Researcher: The starting design is an antibody Fv against a DUF1659 domain-containing protein from Eubacteriales.

Target: MPIISSGVETEMVVRYQTGTTADGSPVFRQKTFSGLKMDVSDEDLYQAAATLFALLEYPLVSVTRNNRFDLAEE

Starting design: VH: EVQLVQSGAEVKKPGASVKVSCKASGYTFTDYSIHWVRQAPGQGLEWIGGISLINGTPIYRRKFQGRVTMTADTSTSTVYMELSSLRSEDTAVYYCARGHHLSLYYWGQGTLVTVSS VL: DVQVTQSPSSLSASVGDRVTITCRSSQSPDRPVQIAVASWYLHKPGKAPQLLIYEDSTRASGVPDRFSGSGSGTDFTLTISSLQPEDFATYYCMQLTVGSFTFGQGTKVEIK

The predicted pose of the binder on its target:
Amino acid sequence: MPIISSGVETEMVVRYQTGTTADGSPVFRQKTFSGLKMDVSDEDLYQAAATLFALLEYPLVSVTRNNRFDLAEE
Amino acid sequence: EVQLVQSGAEVKKPGASVKVSCKASGYTFTDYSIHWVRQAPGQGLEWIGGISLINGTPIYRRKFQGRVTMTADTSTSTVYMELSSLRSEDTAVYYCARGHHLSLYYWGQGTLVTVSS
Amino acid sequence: DVQVTQSPSSLSASVGDRVTITCRSSQSPDRPVQIAVASWYLHKPGKAPQLLIYEDSTRASGVPDRFSGSGSGTDFTLTISSLQPEDFATYYCMQLTVGSFTFGQGTKVEIK
């Protein structure tokens, strides 16, 4: 029986700077957005992150895409 | 200790302008944005806009575009919000708040602006 | 502009009750990615709003653990596990969406 791979969902992890420590070092945080559609493009994901975080003082550090698949026999 | 101290209450006539100040202390002024939120009597909170202090760029809610100006003076660590062409429905308490953690973490004490004929 | 709706608009409860408030935004269904970040505020007359929950579920400093936030996408929930007399206030959610903050209309929590 052949094995099929079925896309279940996409997560997007956004890493960003939220401030600085007293000695001037950056403070980083990350936010995970789960339950996203598997067929969303990388461009649409990045643009959504850039738009949502546009009010922050600092540019985004990274946007990471995680895709989840279920594997099964036909 | 982070503090945001706002200027005092204002009474204005329709058609006038008001300029409210928000003096920040207890942190590096340019590391965080400052936002303005108002509450009219009997109404909920309403975000007006915010200003980035790294580059001085404001973003305004569309409803206020053309009537609001936000500026900053880094030498005094002070942000200003000016609202023009005032109407009676602009009567509200105006708050400044510091952006942090994708939220409005520290708030000023509020400034009552009354617009009456 | 995005609309944010809280439910209920008001409620009456007794000390010790569990209270749940929901917060939902209406983003265009044509948007390819519908995401938001929620924060929750307590507001009493004559005082500045107080941040309770940021980044969906993180309690702000000094906020008692009876307050919790949950949710994802564009739908979020604030829960007060055991209502105390000082919790009598109006609660607001605020969603960061498409480059702007939008407050819900508020939920007034009254003690029976």

How does it sit?

Modeller: The structures and binding outcomes here are all predictions, with no measurements behind them. H: and L: mark the binder's heavy and light chains, target residues have no prefix, and numbering is sequential along each chain.

The light-chain loops cover a target helix, including Asp44, Ala48, Thr51 and Leu52, and both chains surround Leu55. The heavy-chain loops hydrogen-bond to Glu57 just beyond it, while L:Glu55 and L:Asp56 form salt bridges with Arg29 and Lys31.

Researcher: What does L:tyrosine 54 to leucine do?

Modeller: This framework tyrosine only grazes Arg29. The mutation is predicted to be neutral, so the parent sequence, meaning the best design so far, stays. Leucine has no stable target contact, and H:His101 gains a hydrogen bond to Arg29. The ring seems dispensable.

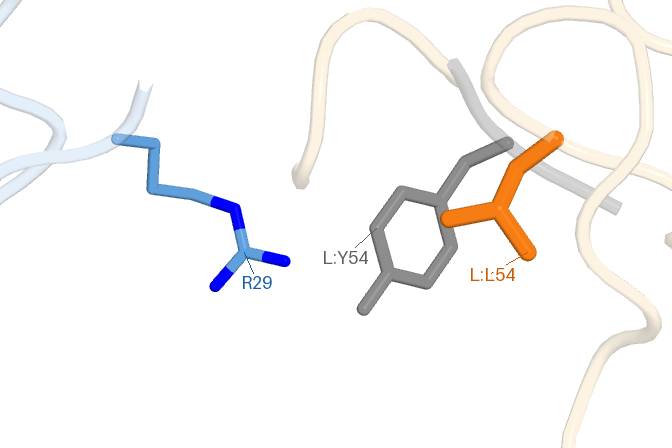
L:tyrosine 54 to leucine beside Arg29, with the old side chain gray, the new one orange and target residues blue. Throughout, dashed lines are the polar contacts of just the one model drawn; the text goes by what most predictions agree on, which may be fewer bonds.

Researcher: And H:aspartate 31 to serine?

Modeller: The aspartate, in CDR-H1, hydrogen-bonds to Thr20. Computed binding is about the same, and the parent sequence stands. Serine makes a backbone hydrogen bond to Tyr58 instead, and H:His101 shifts from Arg29 to Thr18, perhaps an even trade.

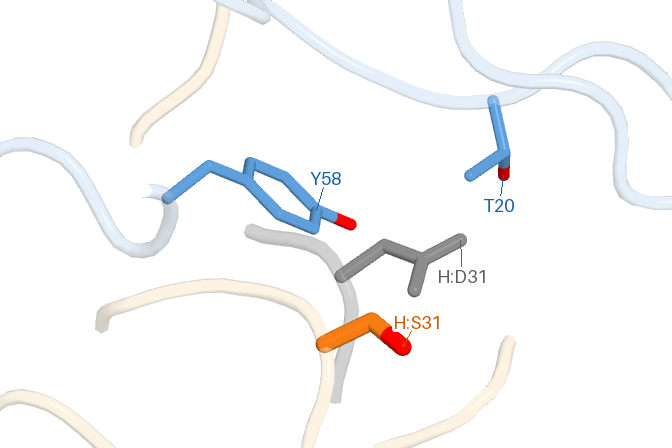
H:aspartate 31 to serine, with Thr20 and Tyr58.

Researcher: What about H:isoleucine 51 to tyrosine?

Modeller: This CDR-H2 residue brushes Glu57. Predicted affinity hardly moves, so isoleucine stays. Tyrosine finds no lasting contact, and H:Leu53 loses its backbone hydrogen bond to Glu57, apparently at little cost.

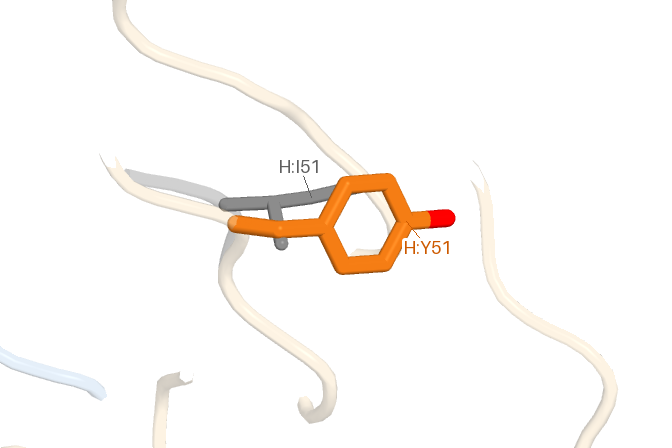
H:isoleucine 51 to tyrosine in close-up.

Researcher: How does L:phenylalanine 101 to arginine fare?

Modeller: The ring, in CDR-L3, rests against Leu55. The variant is predicted to bind about as well and is set aside. Arginine only skims Leu55, and two heavy-chain hydrogen bonds to Glu57 disappear. The contacts don't explain why these losses are tolerated.

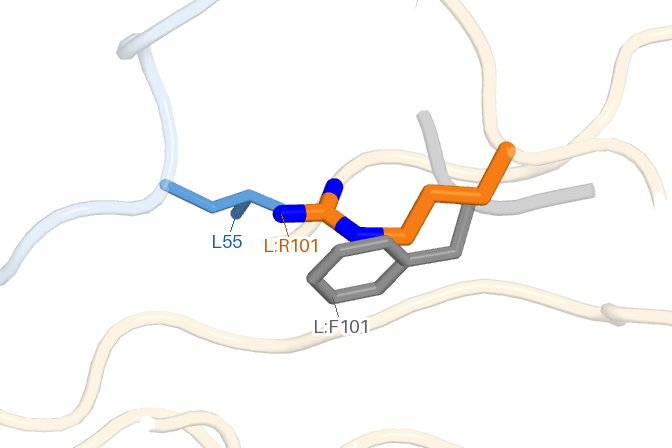
L:phenylalanine 101 to arginine, with Leu55.

Researcher: And L:valine 98 to proline?

Modeller: Valine lies against Thr51, also from CDR-L3. Computed binding goes up, and this becomes the parent sequence. Proline touches Ala48 and Leu52 as well as Thr51, and L:Val33 reaches Leu36, though H:Ile54 loses a backbone hydrogen bond to Glu57. The compact ring probably fits the helix face better and may stiffen the loop.

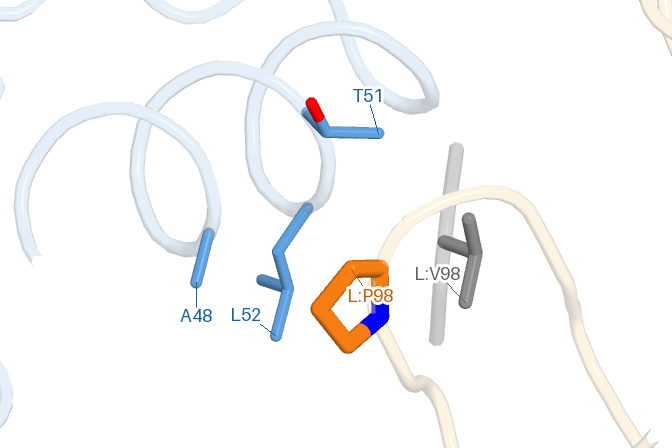
L:valine 98 to proline, with Ala48, Thr51 and Leu52.

Researcher: What happens with H:serine 52 to arginine together with L:valine 37 to isoleucine?

Modeller: The CDR-H2 serine contacts and hydrogen-bonds to Glu57, while the CDR-L1 valine lies against Lys31 and Phe33. This variant is predicted to bind more tightly, and both mutations enter the parent sequence.

Arginine stretches along Ala54, Leu55 and Leu56, hydrogen-bonding to the backbones of Ala54 and Leu56. Isoleucine keeps valine's partners. Arginine's reach or isoleucine's extra nonpolar bulk could help, but this variant cannot separate them.

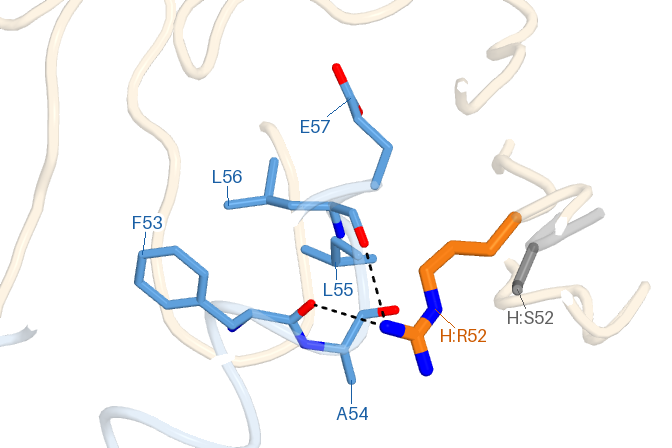
H:serine 52 to arginine, with the target stretch from Phe53 to Glu57.

Researcher: What about H:arginine 52 to aspartate?

Modeller: That replaces the side chain spanning Ala54 to Leu56. Predicted affinity is lower, so arginine stays. Aspartate gives up those backbone hydrogen bonds and sits against Glu57. In this parent sequence, bringing two negative charges together is a plausible cost.

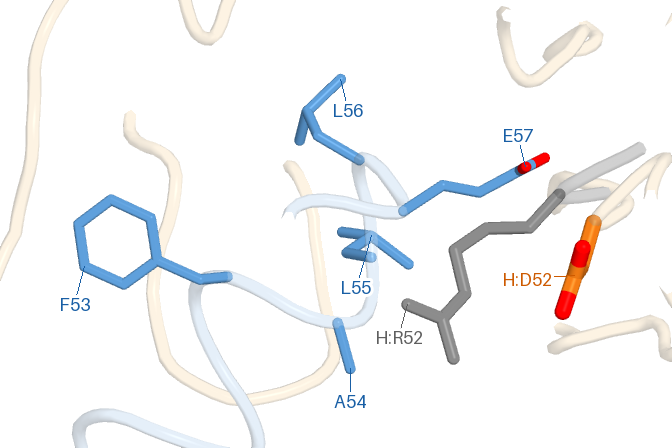
H:arginine 52 to aspartate, with Phe53 through Glu57.

Researcher: And H:leucine 102 to tyrosine?

Modeller: This CDR-H3 leucine nestles among Tyr16, Leu56 and Tyr58. The mutation is predicted to be deleterious and is dropped. Tyrosine touches Tyr16, Phe53 and Leu56 and hydrogen-bonds to Tyr16, but H:Ser33 and H:His100 lose hydrogen bonds to Glu57. The larger ring may displace its neighbours, costing more than its new bond provides.

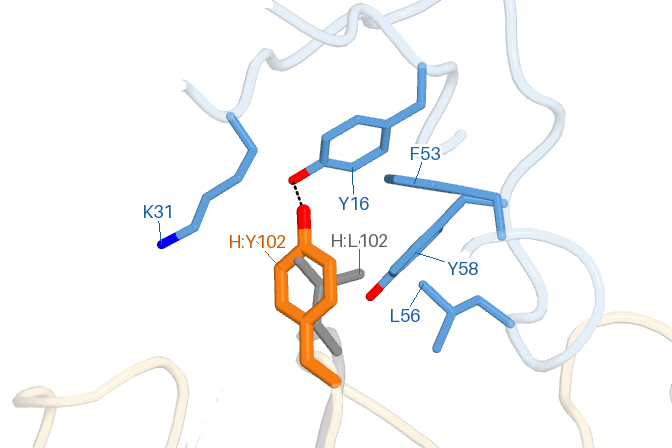
H:leucine 102 to tyrosine, with Tyr16, Lys31, Phe53, Leu56 and Tyr58.

Researcher: What does L:alanine 36 to serine do?

Modeller: The alanine, in CDR-L1, makes glancing contact with Phe33. Computed binding holds level, leaving the parent sequence as it is. Serine touches Phe33 just as lightly, so its hydroxyl seems to add nothing.

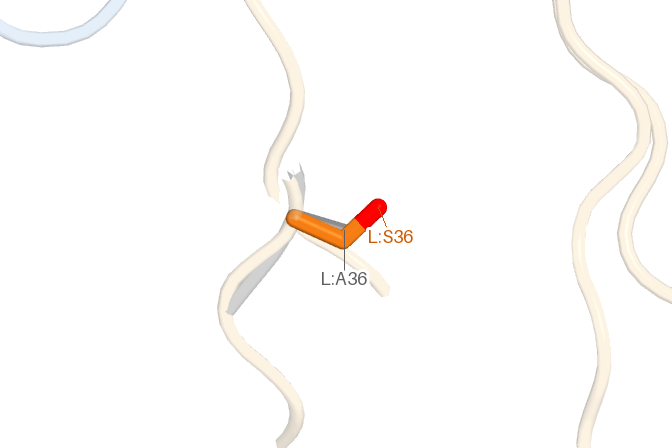
L:alanine 36 to serine in close-up.

Researcher: And next door, L:isoleucine 35 to tryptophan?

Modeller: Isoleucine sits in a hydrophobic patch formed by Met12, Phe33, Ala48 and Leu52. The variant is predicted to bind far more weakly and is discarded. Tryptophan keeps three of those partners and trades Ala48 for Leu36, while heavy-chain hydrogen bonds to Ala54, Glu57 and Tyr58 vanish. The ring is probably too bulky for this space between helix and strands, shifting the whole Fv.

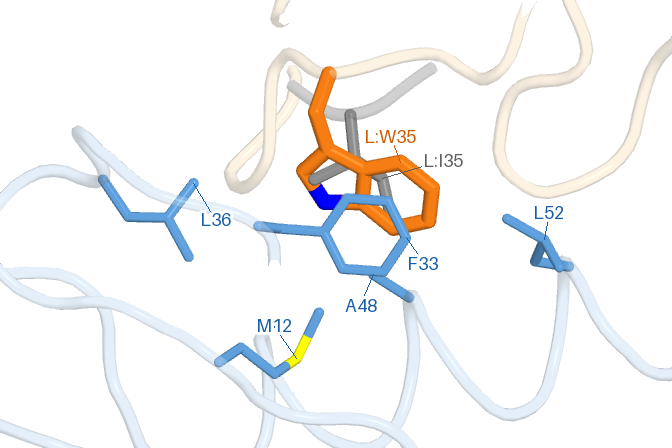
L:isoleucine 35 to tryptophan, with Met12, Phe33, Leu36, Ala48 and Leu52.

Researcher: How about L:proline 98 to glutamine?

Modeller: Proline covers Ala48, Thr51 and Leu52. Computed binding goes down, so proline is retained. Glutamine only brushes Thr51 and Leu52, and H:Arg52 loses packing against Ala54 and Leu56. A flexible polar side chain seems a poorer match for this helix face.

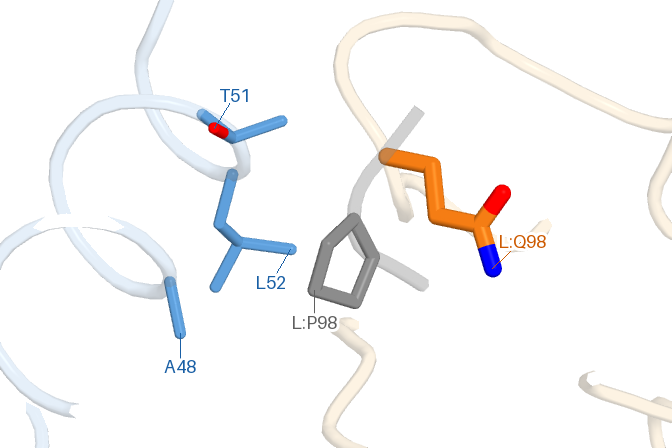
L:proline 98 to glutamine, with Ala48, Thr51 and Leu52.

Researcher: What comes of H:glycine 99 to threonine?

Modeller: This CDR-H3 glycine scarcely reaches Glu57. The mutation is predicted to be beneficial and joins the parent sequence. Threonine presses against Leu56 and hydrogen-bonds to Glu57, its methyl and hydroxyl groups probably suiting that nonpolar and charged pair. H:His35 gains packing against Leu55 and L:Gly99 a backbone hydrogen bond with Thr51, while H:Arg52 loses its bond to Ala54 and its packing against Leu55.

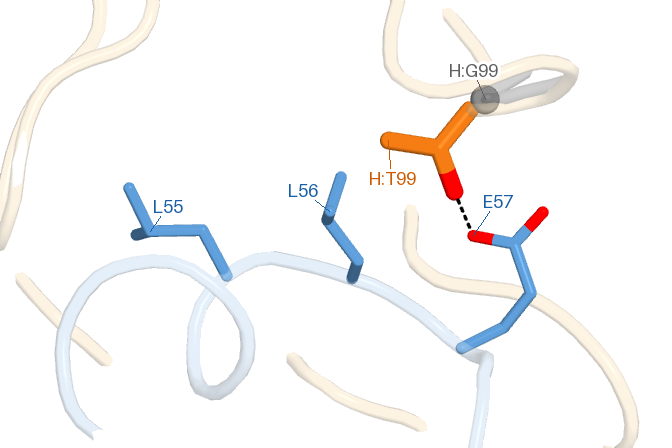
H:glycine 99 to threonine, with Leu55, Leu56 and Glu57.

Researcher: And H:serine 33 to alanine?

Modeller: This CDR-H1 serine now has only faint contact with Leu55, Leu56 and Glu57. Predicted affinity is essentially unchanged, and serine stays. Alanine sits just as loosely, suggesting the hydroxyl matters little here.

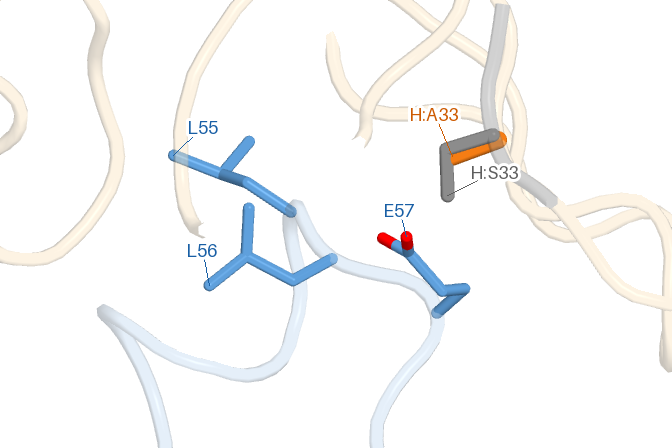
H:serine 33 to alanine, with Leu55, Leu56 and Glu57.

Researcher: What about H:aspartate 31 to histidine?

Modeller: In this parent sequence, the aspartate merely grazes Glu57. The mutation is predicted to be neutral and is not kept. Histidine also grazes Glu57. Together with the serine variant, this suggests a tolerant position at the rim.

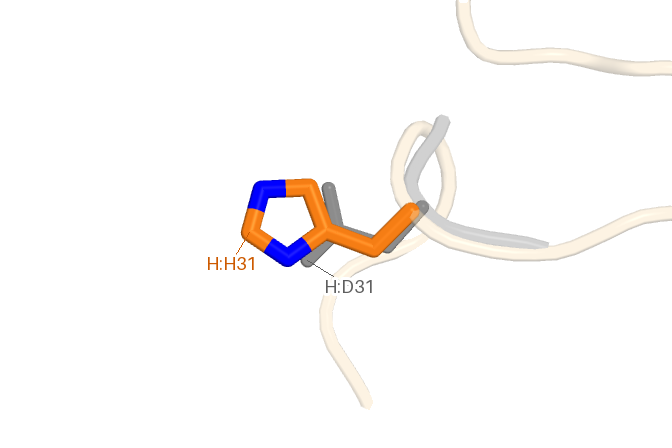
H:aspartate 31 to histidine in close-up.

Researcher: What does H:arginine 52 to aspartate do in the current parent sequence?

Modeller: Arginine now touches Ala54 and hydrogen-bonds to the Leu56 backbone. Computed binding stays about level, and arginine remains. Aspartate has no persistent target contact, so the earlier close approach to Glu57 is absent. With H:Thr99 holding Leu56 and Glu57, this position may matter less: a mutation's cost can depend on the surrounding sequence.

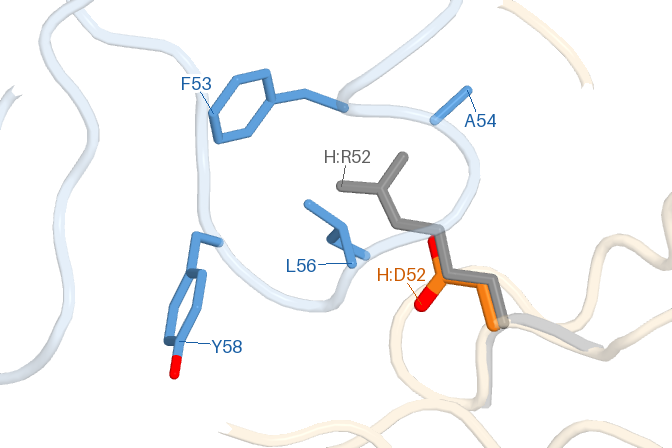
H:arginine 52 to aspartate, with Phe53, Ala54, Leu56 and Tyr58.

Researcher: And H:threonine 99 to leucine combined with L:isoleucine 35 to tyrosine?

Modeller: Threonine engages Leu56 and Glu57, and isoleucine contacts Met12, Phe33, Ala48 and Leu52. Predicted affinity is much lower, so neither mutation is kept.

Leucine still touches Leu56 but loses the hydrogen bond to Glu57. Tyrosine retains only Phe33, and H:Leu102 comes away from Tyr16 and Phe53. The tryptophan variant makes an aromatic ring in place of L:Ile35 suspect, but either mutation could contribute.

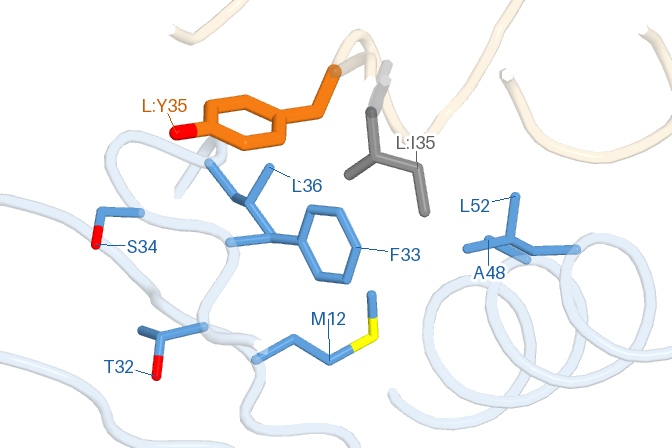
L:isoleucine 35 to tyrosine, with target residues including Met12, Phe33, Ala48 and Leu52.

Researcher: Which design is best overall?

Modeller: The one carrying L:valine 98 to proline, H:serine 52 to arginine, L:valine 37 to isoleucine and H:glycine 99 to threonine. It is predicted to bind far more tightly than the start, with a confidently modelled interface.

Final design: VH: EVQLVQSGAEVKKPGASVKVSCKASGYTFTDYSIHWVRQAPGQGLEWIGGIRLINGTPIYRRKFQGRVTMTADTSTSTVYMELSSLRSEDTAVYYCARTHHLSLYYWGQGTLVTVSS VL: DVQVTQSPSSLSASVGDRVTITCRSSQSPDRPVQIAIASWYLHKPGKAPQLLIYEDSTRASGVPDRFSGSGSGTDFTLTISSLQPEDFATYYCMQLTPGSFTFGQGTKVEIK

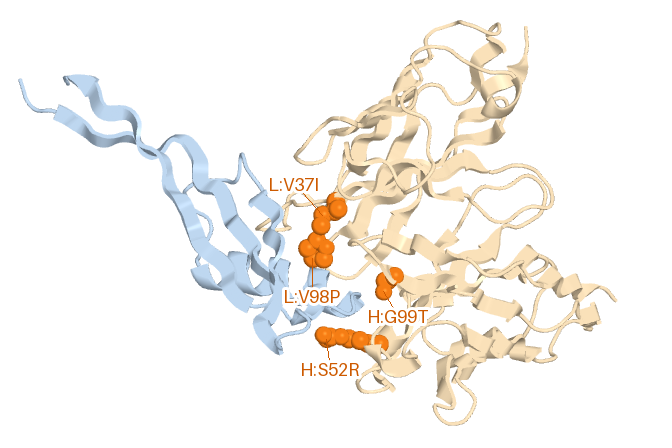
The whole final complex, with the target pale blue, the binder pale orange and side chains that differ from the start as orange spheres.

Researcher: So what does this target want from a binder?

Modeller: The predictions favor compact nonpolar side chains on the helix and adjoining strands: L:Ile35 among Met12, Phe33, Ala48 and Leu52, L:Pro98 against Ala48 and Leu52, and H:Leu102 beside Tyr16, Phe53 and Tyr58. At Leu56 and Glu57, they favor a small residue that both packs and hydrogen-bonds, as H:Thr99 does.

The model also keeps Leu55 enclosed by both chains and acidic partners opposite Arg29 and Lys31, though no variant tests those salt bridges. H:Arg52 and L:Ile37 are favored as a pair, but the arginine appears replaceable once H:Thr99 is present. Light contacts such as H:Asp31 and L:Ala36 tolerate the mutations tried without gain.

The predictions argue against bulky aromatics in place of L:Ile35 or H:Leu102, a flexible polar residue in place of L:Pro98, and a negative charge pressed against Glu57.